Q: The target is human lysosomal thioesterase PPT2: SYKPVIVVHGLFDSSYSFRHLLEYINETHPGTVVTVLDLFDGRESLRPLWEQVQGFREAVVPIMAKAPQGVHLICYSQGGLVCRALLSVMDDHNVDSFISLSSPQMGQYGDTDYLKWLFPTSMRSNLYRICYSPWGQEFSICNYWHDPHHDDLYLNASSFLALINGERDHPNATVWRKNFLRVGHLVLIGGPDDGVITPWQSSFFGFYDANETVLEMEEQLVYLRDSFGLKTLLARGAIVRCPMAGISHTAWHSNRTLYETCIEPWLS

The starting antibody Fv, with each chain numbered sequentially, is: VH: QVQLVQSGAEVKKPGSSVKVSCKASGGTFSSYAISWVRQAPGQGLEYLGYIIPIFGTANYNEKFKGRVTITADKSTSTAYMELSSLRSEDTAVYYCARSEYGDLYYYMDVWGQGTMVTVSS VL: DVVMTQSPLSLPVTLGQPASISCRSSQSLVYSDGNTYLNWFQQRPGQSPRRLIYKVSNRDSGVPDRFSGSGSGTDFTLKISRVEAEDVGVYYCMQGTHWPYTFGQGTKLEIK

Co-folded model of the target and the binder:
Amino acid sequence: SYKPVIVVHGLFDSSYSFRHLLEYINETHPGTVVTVLDLFDGRESLRPLWEQVQGFREAVVPIMAKAPQGVHLICYSQGGLVCRALLSVMDDHNVDSFISLSSPQMGQYGDTDYLKWLFPTSMRSNLYRICYSPWGQEFSICNYWHDPHHDDLYLNASSFLALINGERDHPNATVWRKNFLRVGHLVLIGGPDDGVITPWQSSFFGFYDANETVLEMEEQLVYLRDSFGLKTLLARGAIVRCPMAGISHTAWHSNRTLYETCIEPWLS
Amino acid sequence: QVQLVQSGAEVKKPGSSVKVSCKASGGTFSSYAISWVRQAPGQGLEYLGYIIPIFGTANYNEKFKGRVTITADKSTSTAYMELSSLRSEDTAVYYCARSEYGDLYYYMDVWGQGTMVTVSS
Amino acid sequence: DVVMTQSPLSLPVTLGQPASISCRSSQSLVYSDGNTYLNWFQQRPGQSPRRLIYKVSNRDSGVPDRFSGSGSGTDFTLKISRVEAEDVGVYYCMQGTHWPYTFGQGTKLEIK
């Protein structure tokens, strides 16, 4: 039989968004137990990411306990950051495939479609003023905002992303790396036509330098220093990169070709 | 030059609701955090919550869970605080205050004039 | 919740003399960015509060030089070097590091 699948949604999202993904899994892997977690729905997805990690942890423990052979995670958008933090904080997780579906793994530096009409000028150049403060860090979008022109503020003020990436010292960093490395496969999915994740290469652990030139995963300090295990995973052959053009941010979980190409092979 | 002007005093019965408005002028409304703080007669200050209008949601003090709703209307540059299930203990002056953003300036640099809410049977 | 404790709660002072108000927090107010989000507010009789000091020691624009703030970690002080008649009112410390943000009880400054 197939391993159970746990699905974690993104910002302003809910479990309903994954109805097509559930259909595809049922067709190709009949009998698979799929749980789409319905925590932190809608506006609750703006709560601090550490709070979300704790809530999702409580929900996944009984599912993992019932599946000693392991489970798979499919984590969409902001949900991919929740899942990566879960894998770091759980010393007893049994995740085989961690499937990151267009997630801002190295952060976000761009306007979203629903925020573009709010400002006559680019919001991205000013959001650091809100986000890099204690009151801004109480909102999830600020937990992974990564302004490449204010990297010093990011490194010092981020309460989430800078910590789970190992960009700021934390007493648990060694344990978090050890736990994350227990994953069987890291499957990275995203593409240039996403329209929301900025740069789209953040889904593959790429990000802007100070000149807004994208440096790929292997050029990032966190990779070179192996801060949370990316270099180790790549050397094991455990990282799968599955880019696909032509898919908008809201379509990743409802595109059959994407599913068959990038997700289906990893649901053993 | 930034000013916050609040709606007028209200007298309410226990169990009812009150909605206080806070209209901002000067500056860019959507780029501020708007806080709500109250002060019972002869007492100190108590923080209710704040909203960042660009995110369209608020962060609430758990003490007021389920009774307070903070919203913002960007088109009118107005924030609102609604307190439901009023009790006599809710009698207070309610203030809005903005938190200036910029490199390191935080927390309530400009205050509204206050709105007296009296809850009596 | 972080408890902010002010001392004294009542402070009668002779005009022209110094005044000092203590504020202690139940936990460190140092945020991960190295900043300490401790603020001081003044509320004159019948008026809204006014921010005097932000981040421990930085005076707001228009606040006289006679006001100064100091401290670190959990212990903070507001000093008025020479009290003037216009300084009468209630002074509050407030922490902005740990949600929910909290105020001290207030210190009422009066002229003897």

A: All structures and binding effects discussed here are computed, not measured.

Q: What do heavy S99V and Y101F, both in CDR-H3, do?

A: Predicted binding is essentially unchanged, so the starting design remains the template. Valine touches target W135, where serine has no steady contact. Phenylalanine keeps the tyrosine's contacts with target R129 and I130 and adds S133 and W135. However, heavy A33 and I52 lose W135, which may offset these gains.

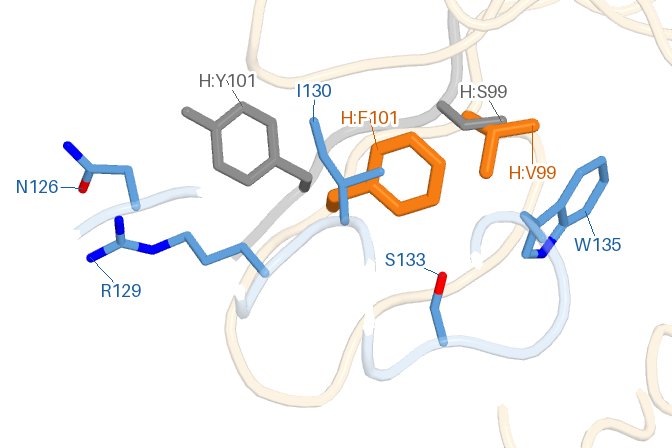
Heavy S99V and Y101F (old side chains gray, new orange) are shown with target N126, R129, I130, S133 and W135 (blue). Only one of the repeated predictions is pictured each time, with dashes for its possible hydrogen bonds; a bond that most other predictions lack is treated as absent in the text.

Q: How about heavy D103I with light D33E?

A: This mutant is strongly disfavored by the calculation. In the template, heavy D103 hydrogen-bonds to target Y128, while light D33 rests against target N156 and A157 and shares a backbone hydrogen bond with N156. The mutant cannot be placed reliably, so its contacts offer no explanation, and neither swap can be singled out.

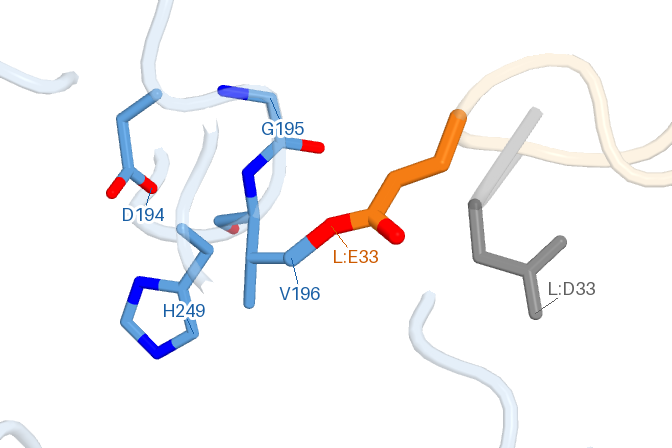
Light D33E is shown near target D194, G195, V196 and H249, with the old binder laid onto the new pose.

Q: And heavy S99V with light Y31W and Y101R?

A: Predicted binding is greatly improved, and this mutant becomes the template. In CDR-L1, light Y31 touches only target P134, whereas the larger tryptophan also covers Y132, S133, Q137 and A157. In CDR-L3, arginine gives up the tyrosine's hydrogen bond to the target W135 backbone, but stays against that residue and forms a salt bridge with target E138. Heavy V99 meets W135 too, and heavy Y50 and N59 gain hydrogen bonds to target E138 and R47, respectively. Broader packing and charge pairing plausibly help, though no swap is isolated.

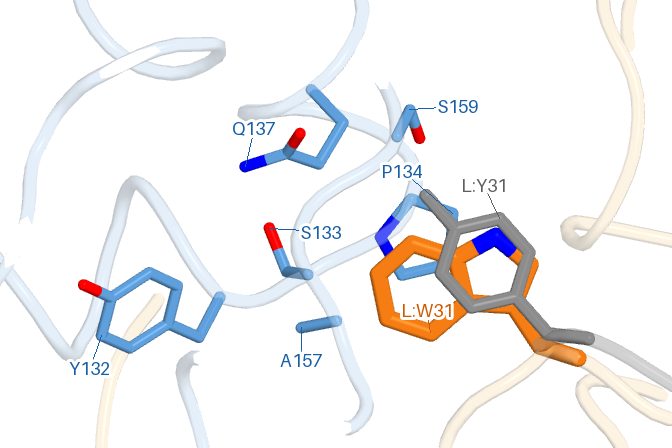
Light Y31W is shown with target Y132, S133, P134, Q137 and A157.

Q: What happens with heavy T57A and light S32R?

A: The predicted effect is about neutral, and the template stays. In CDR-H2, alanine keeps the threonine's contact with target F139 but loses L46. In CDR-L1, arginine trades the serine's hydrogen bond to the target N156 backbone for one to the A157 backbone, and lies along N156, A157 and S159. It also nears target R168, another positive charge.

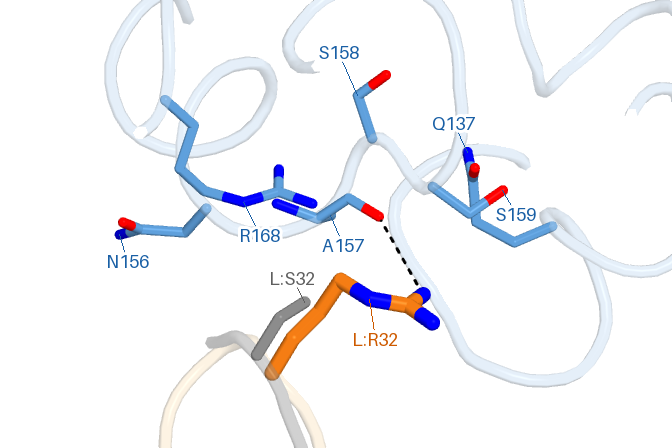
Light S32R is shown with target N156, A157, S159 and R168.

Q: What does heavy Y101F do alone?

A: It leaves predicted binding about the same and is not kept. The ring again adds target S133 and W135 to its contacts with R129 and I130. The hydroxyl seems dispensable, but the extra contacts bring no clear benefit.

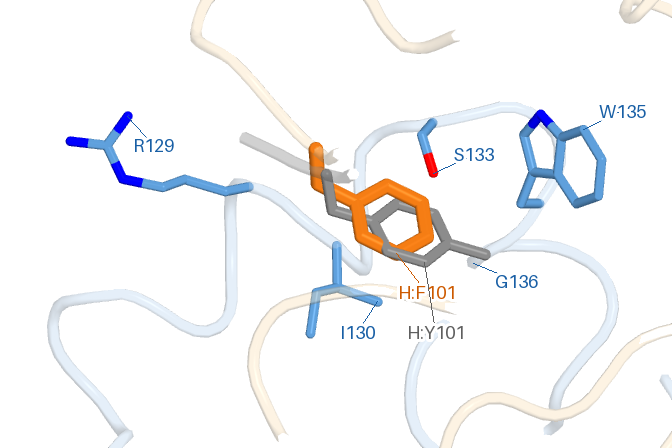
Heavy Y101F is shown with target R129, I130, S133 and W135.

Q: And heavy Y50T, in CDR-H2?

A: That mutant is a far poorer predicted binder. The tyrosine nestles against target W135 and F139 and hydrogen-bonds to E138 and the W135 backbone. Threonine makes no lasting contact, probably because it is too short to reach, despite having its own hydroxyl.

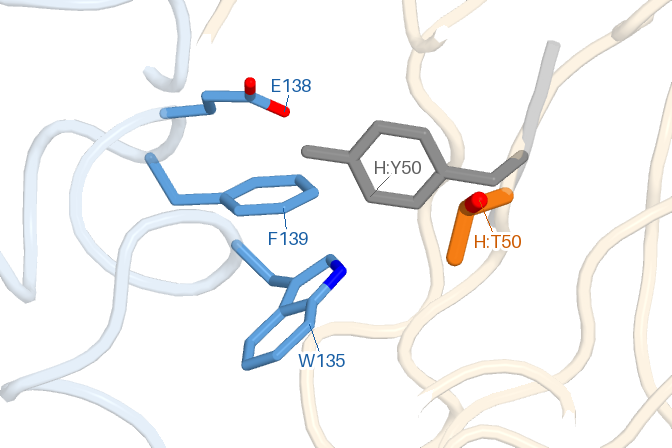
Heavy Y50T is shown with target W135, E138 and F139.

Q: How does light S32R fare by itself?

A: It is predicted to diminish binding. Arginine again shifts the hydrogen bond from the target N156 backbone to that of A157 and touches more surface than serine. Repulsion from nearby target R168 may outweigh that packing. Light W99 also loses contact with target E138.

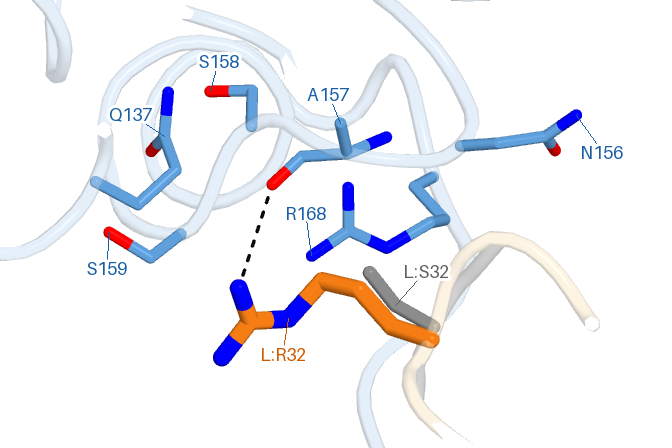
Light S32R is shown beside target N156, A157, S159 and R168.

Q: What about combining heavy T57A and Y101F with light N39Y?

A: The predicted effect is slightly positive, so all three enter the template. In CDR-L1, tyrosine reaches target W135, where asparagine has no stable contact. Heavy A57 this time retains both target L46 and F139, and heavy F101 adds target S133 and W135 as before. Fuller packing around W135 may help, but the small gain belongs to the combination.

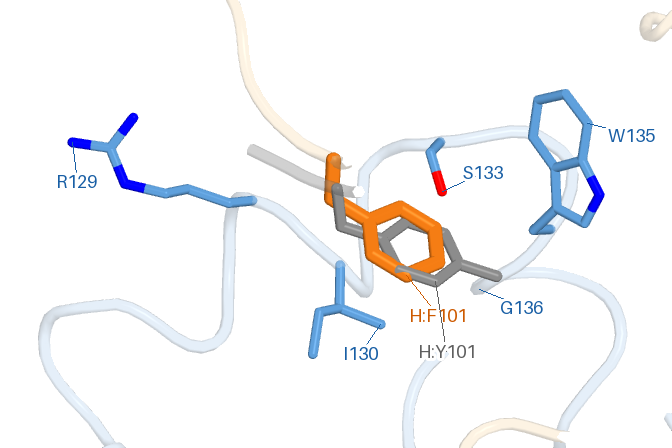
Heavy Y101F is shown beside target R129, I130, S133 and W135.

Q: What comes of heavy F101W and G102Y with light R101Y?

A: Predicted binding is sharply reduced. Heavy W101 keeps target I130 but leaves R129, S133 and W135 for F119 and L127. Heavy Y102 touches and hydrogen-bonds to target N126, whereas glycine only grazes R129. Light Y101 still meets target W135, but the salt bridge to E138 disappears, as does heavy Y50's hydrogen bond to that residue. Both the bulkier CDR-H3 and the lost charge pair could contribute.

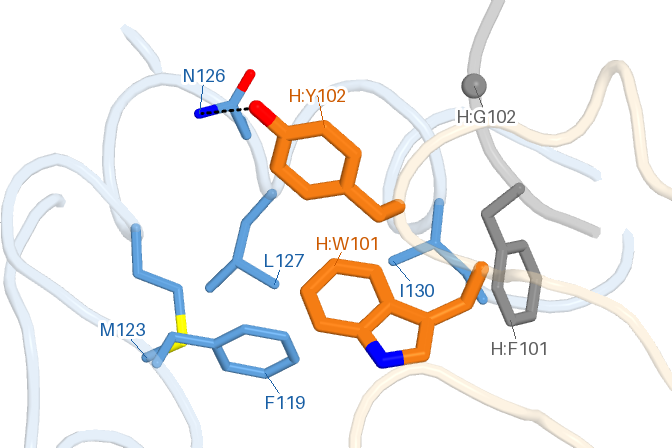
Heavy F101W and G102Y are shown near target F119, M123, N126, L127 and I130, with the old binder laid onto the new pose.

Q: And heavy G56E with light N58D?

A: The calculation shows no real preference, so the template stands. Heavy position 56 hydrogen-bonds to target R43 through its backbone with either residue, and glutamate adds no salt bridge. Light position 58, in CDR-L2, has no consistent target contact before or after.

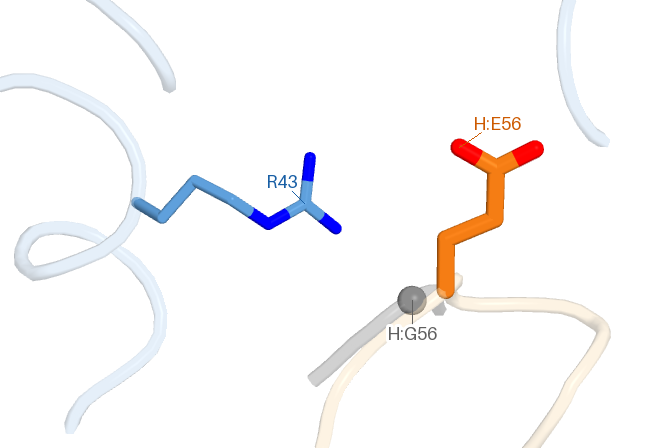
Heavy G56E is shown with target R43.

Q: What does light S32R do on the current template?

A: It is slightly disfavored by the calculation. The serine's bond to the target N156 backbone again gives way to one with A157, plus packing along N156, A157 and S159. Target R168 remains close, so like charges may again cancel the benefit of added contact.

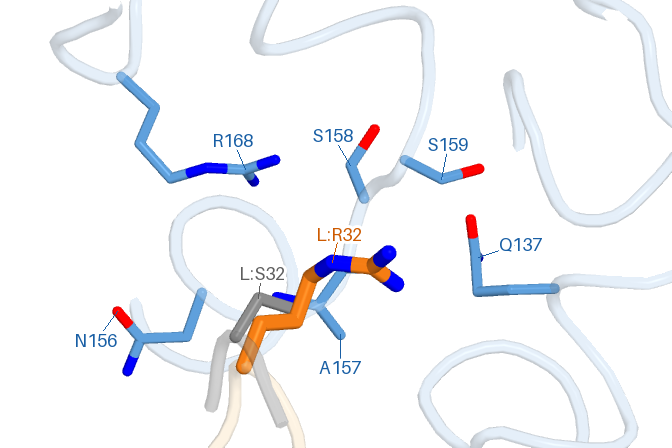
Light S32R is shown near target N156, A157, S159 and R168.

Q: How about heavy G102E and Y105S, in CDR-H3?

A: The pair is predicted to boost binding and joins the template. Where glycine only brushes target R129, glutamate hydrogen-bonds to it through its own backbone, with no salt bridge seen. Neither tyrosine nor serine at heavy 105 steadily engages the target, but neighboring heavy Y106 gains a hydrogen bond to the R129 backbone and contacts with target S133 and W135. This suggests a better-seated loop, through either swap or both.

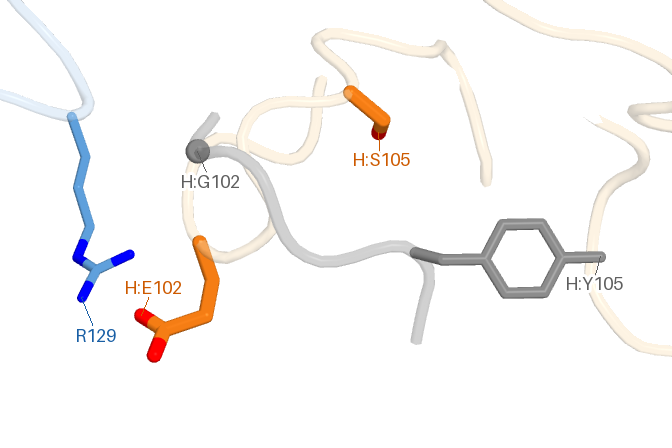
Heavy G102E and Y105S are shown with target R129.

Q: What follows from heavy E102Q with light G96Y?

A: Predicted binding is virtually unchanged, and neither swap is kept. Glutamine preserves the backbone hydrogen bond to target R129, suggesting that the negative charge is not essential. In CDR-L3, glycine skims target P134 and W135, and tyrosine settles against W135. Heavy Y106 loses its own contact there, perhaps making an even trade.

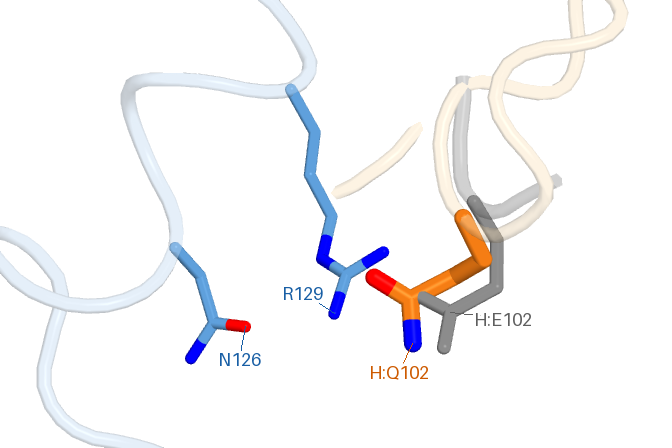
Heavy E102Q is shown with target N126 and R129.

Q: And heavy Y50I?

A: The predicted effect is negative. Isoleucine still touches target W135, but lacks the tyrosine's contact with F139 and its hydrogen bonds to E138 and the W135 backbone. Heavy N59 and light W99 also lose hold of target E138. As with threonine, the likely problem is losing a ring that both packs and positions a hydroxyl.

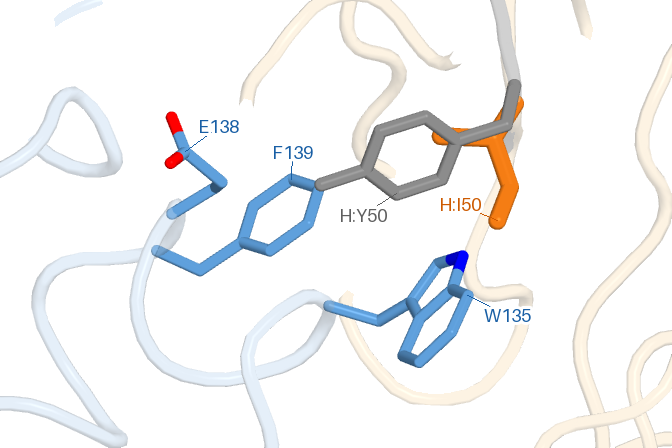
Heavy Y50I is shown with target W135, E138 and F139.

Q: Which design comes out best overall?

A: The template carrying heavy T57A, S99V, Y101F, G102E and Y105S with light Y31W, N39Y and Y101R. It is a far better predicted binder than the start, and its interface is modelled with confidence. Its sequence is: VH: QVQLVQSGAEVKKPGSSVKVSCKASGGTFSSYAISWVRQAPGQGLEYLGYIIPIFGAANYNEKFKGRVTITADKSTSTAYMELSSLRSEDTAVYYCARVEFEDLSYYMDVWGQGTMVTVSS VL: DVVMTQSPLSLPVTLGQPASISCRSSQSLVWSDGNTYLYWFQQRPGQSPRRLIYKVSNRDSGVPDRFSGSGSGTDFTLKISRVEAEDVGVYYCMQGTHWPRTFGQGTKLEIK

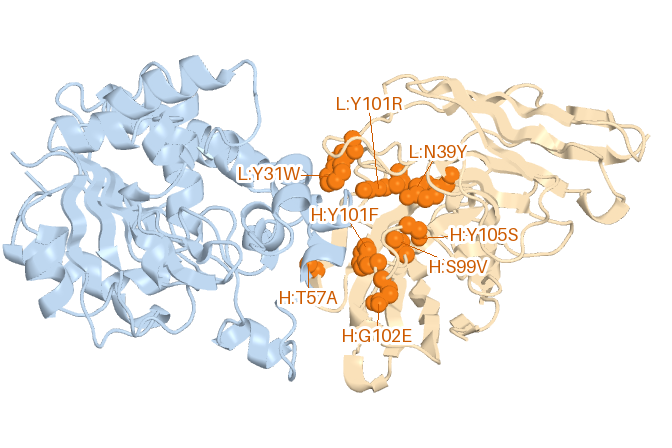
The final complex is shown with the target pale blue, the binder pale orange and side chains that differ from the start as orange spheres.

Q: What does this target want from a binder?

A: The predictions favor surrounding target W135 with nonpolar surface, from heavy Y50, V99, F101 and Y106, while giving target E138 polar partners. Tyrosine at heavy 50 does both and has the clearest individual support. Tryptophan at light 31, spread around target P134, and arginine at light 101, paired with E138, are favored as a set with heavy V99.

In the model, heavy I52, I54 and F55 cover a hydrophobic patch including target F119, L127, I130 and F139, though no swap tests them. Heavy 56 and 102 bond to target R43 and R129 through their backbones and seem to tolerate different side chains.

The predictions argue against smaller, nonaromatic residues at heavy 50 and against arginine at light 32, near target R168. They also disfavor heavy D103I with light D33E, and enlarging heavy 101 and 102 while removing light R101. Extra contacts alone often leave predicted binding no better.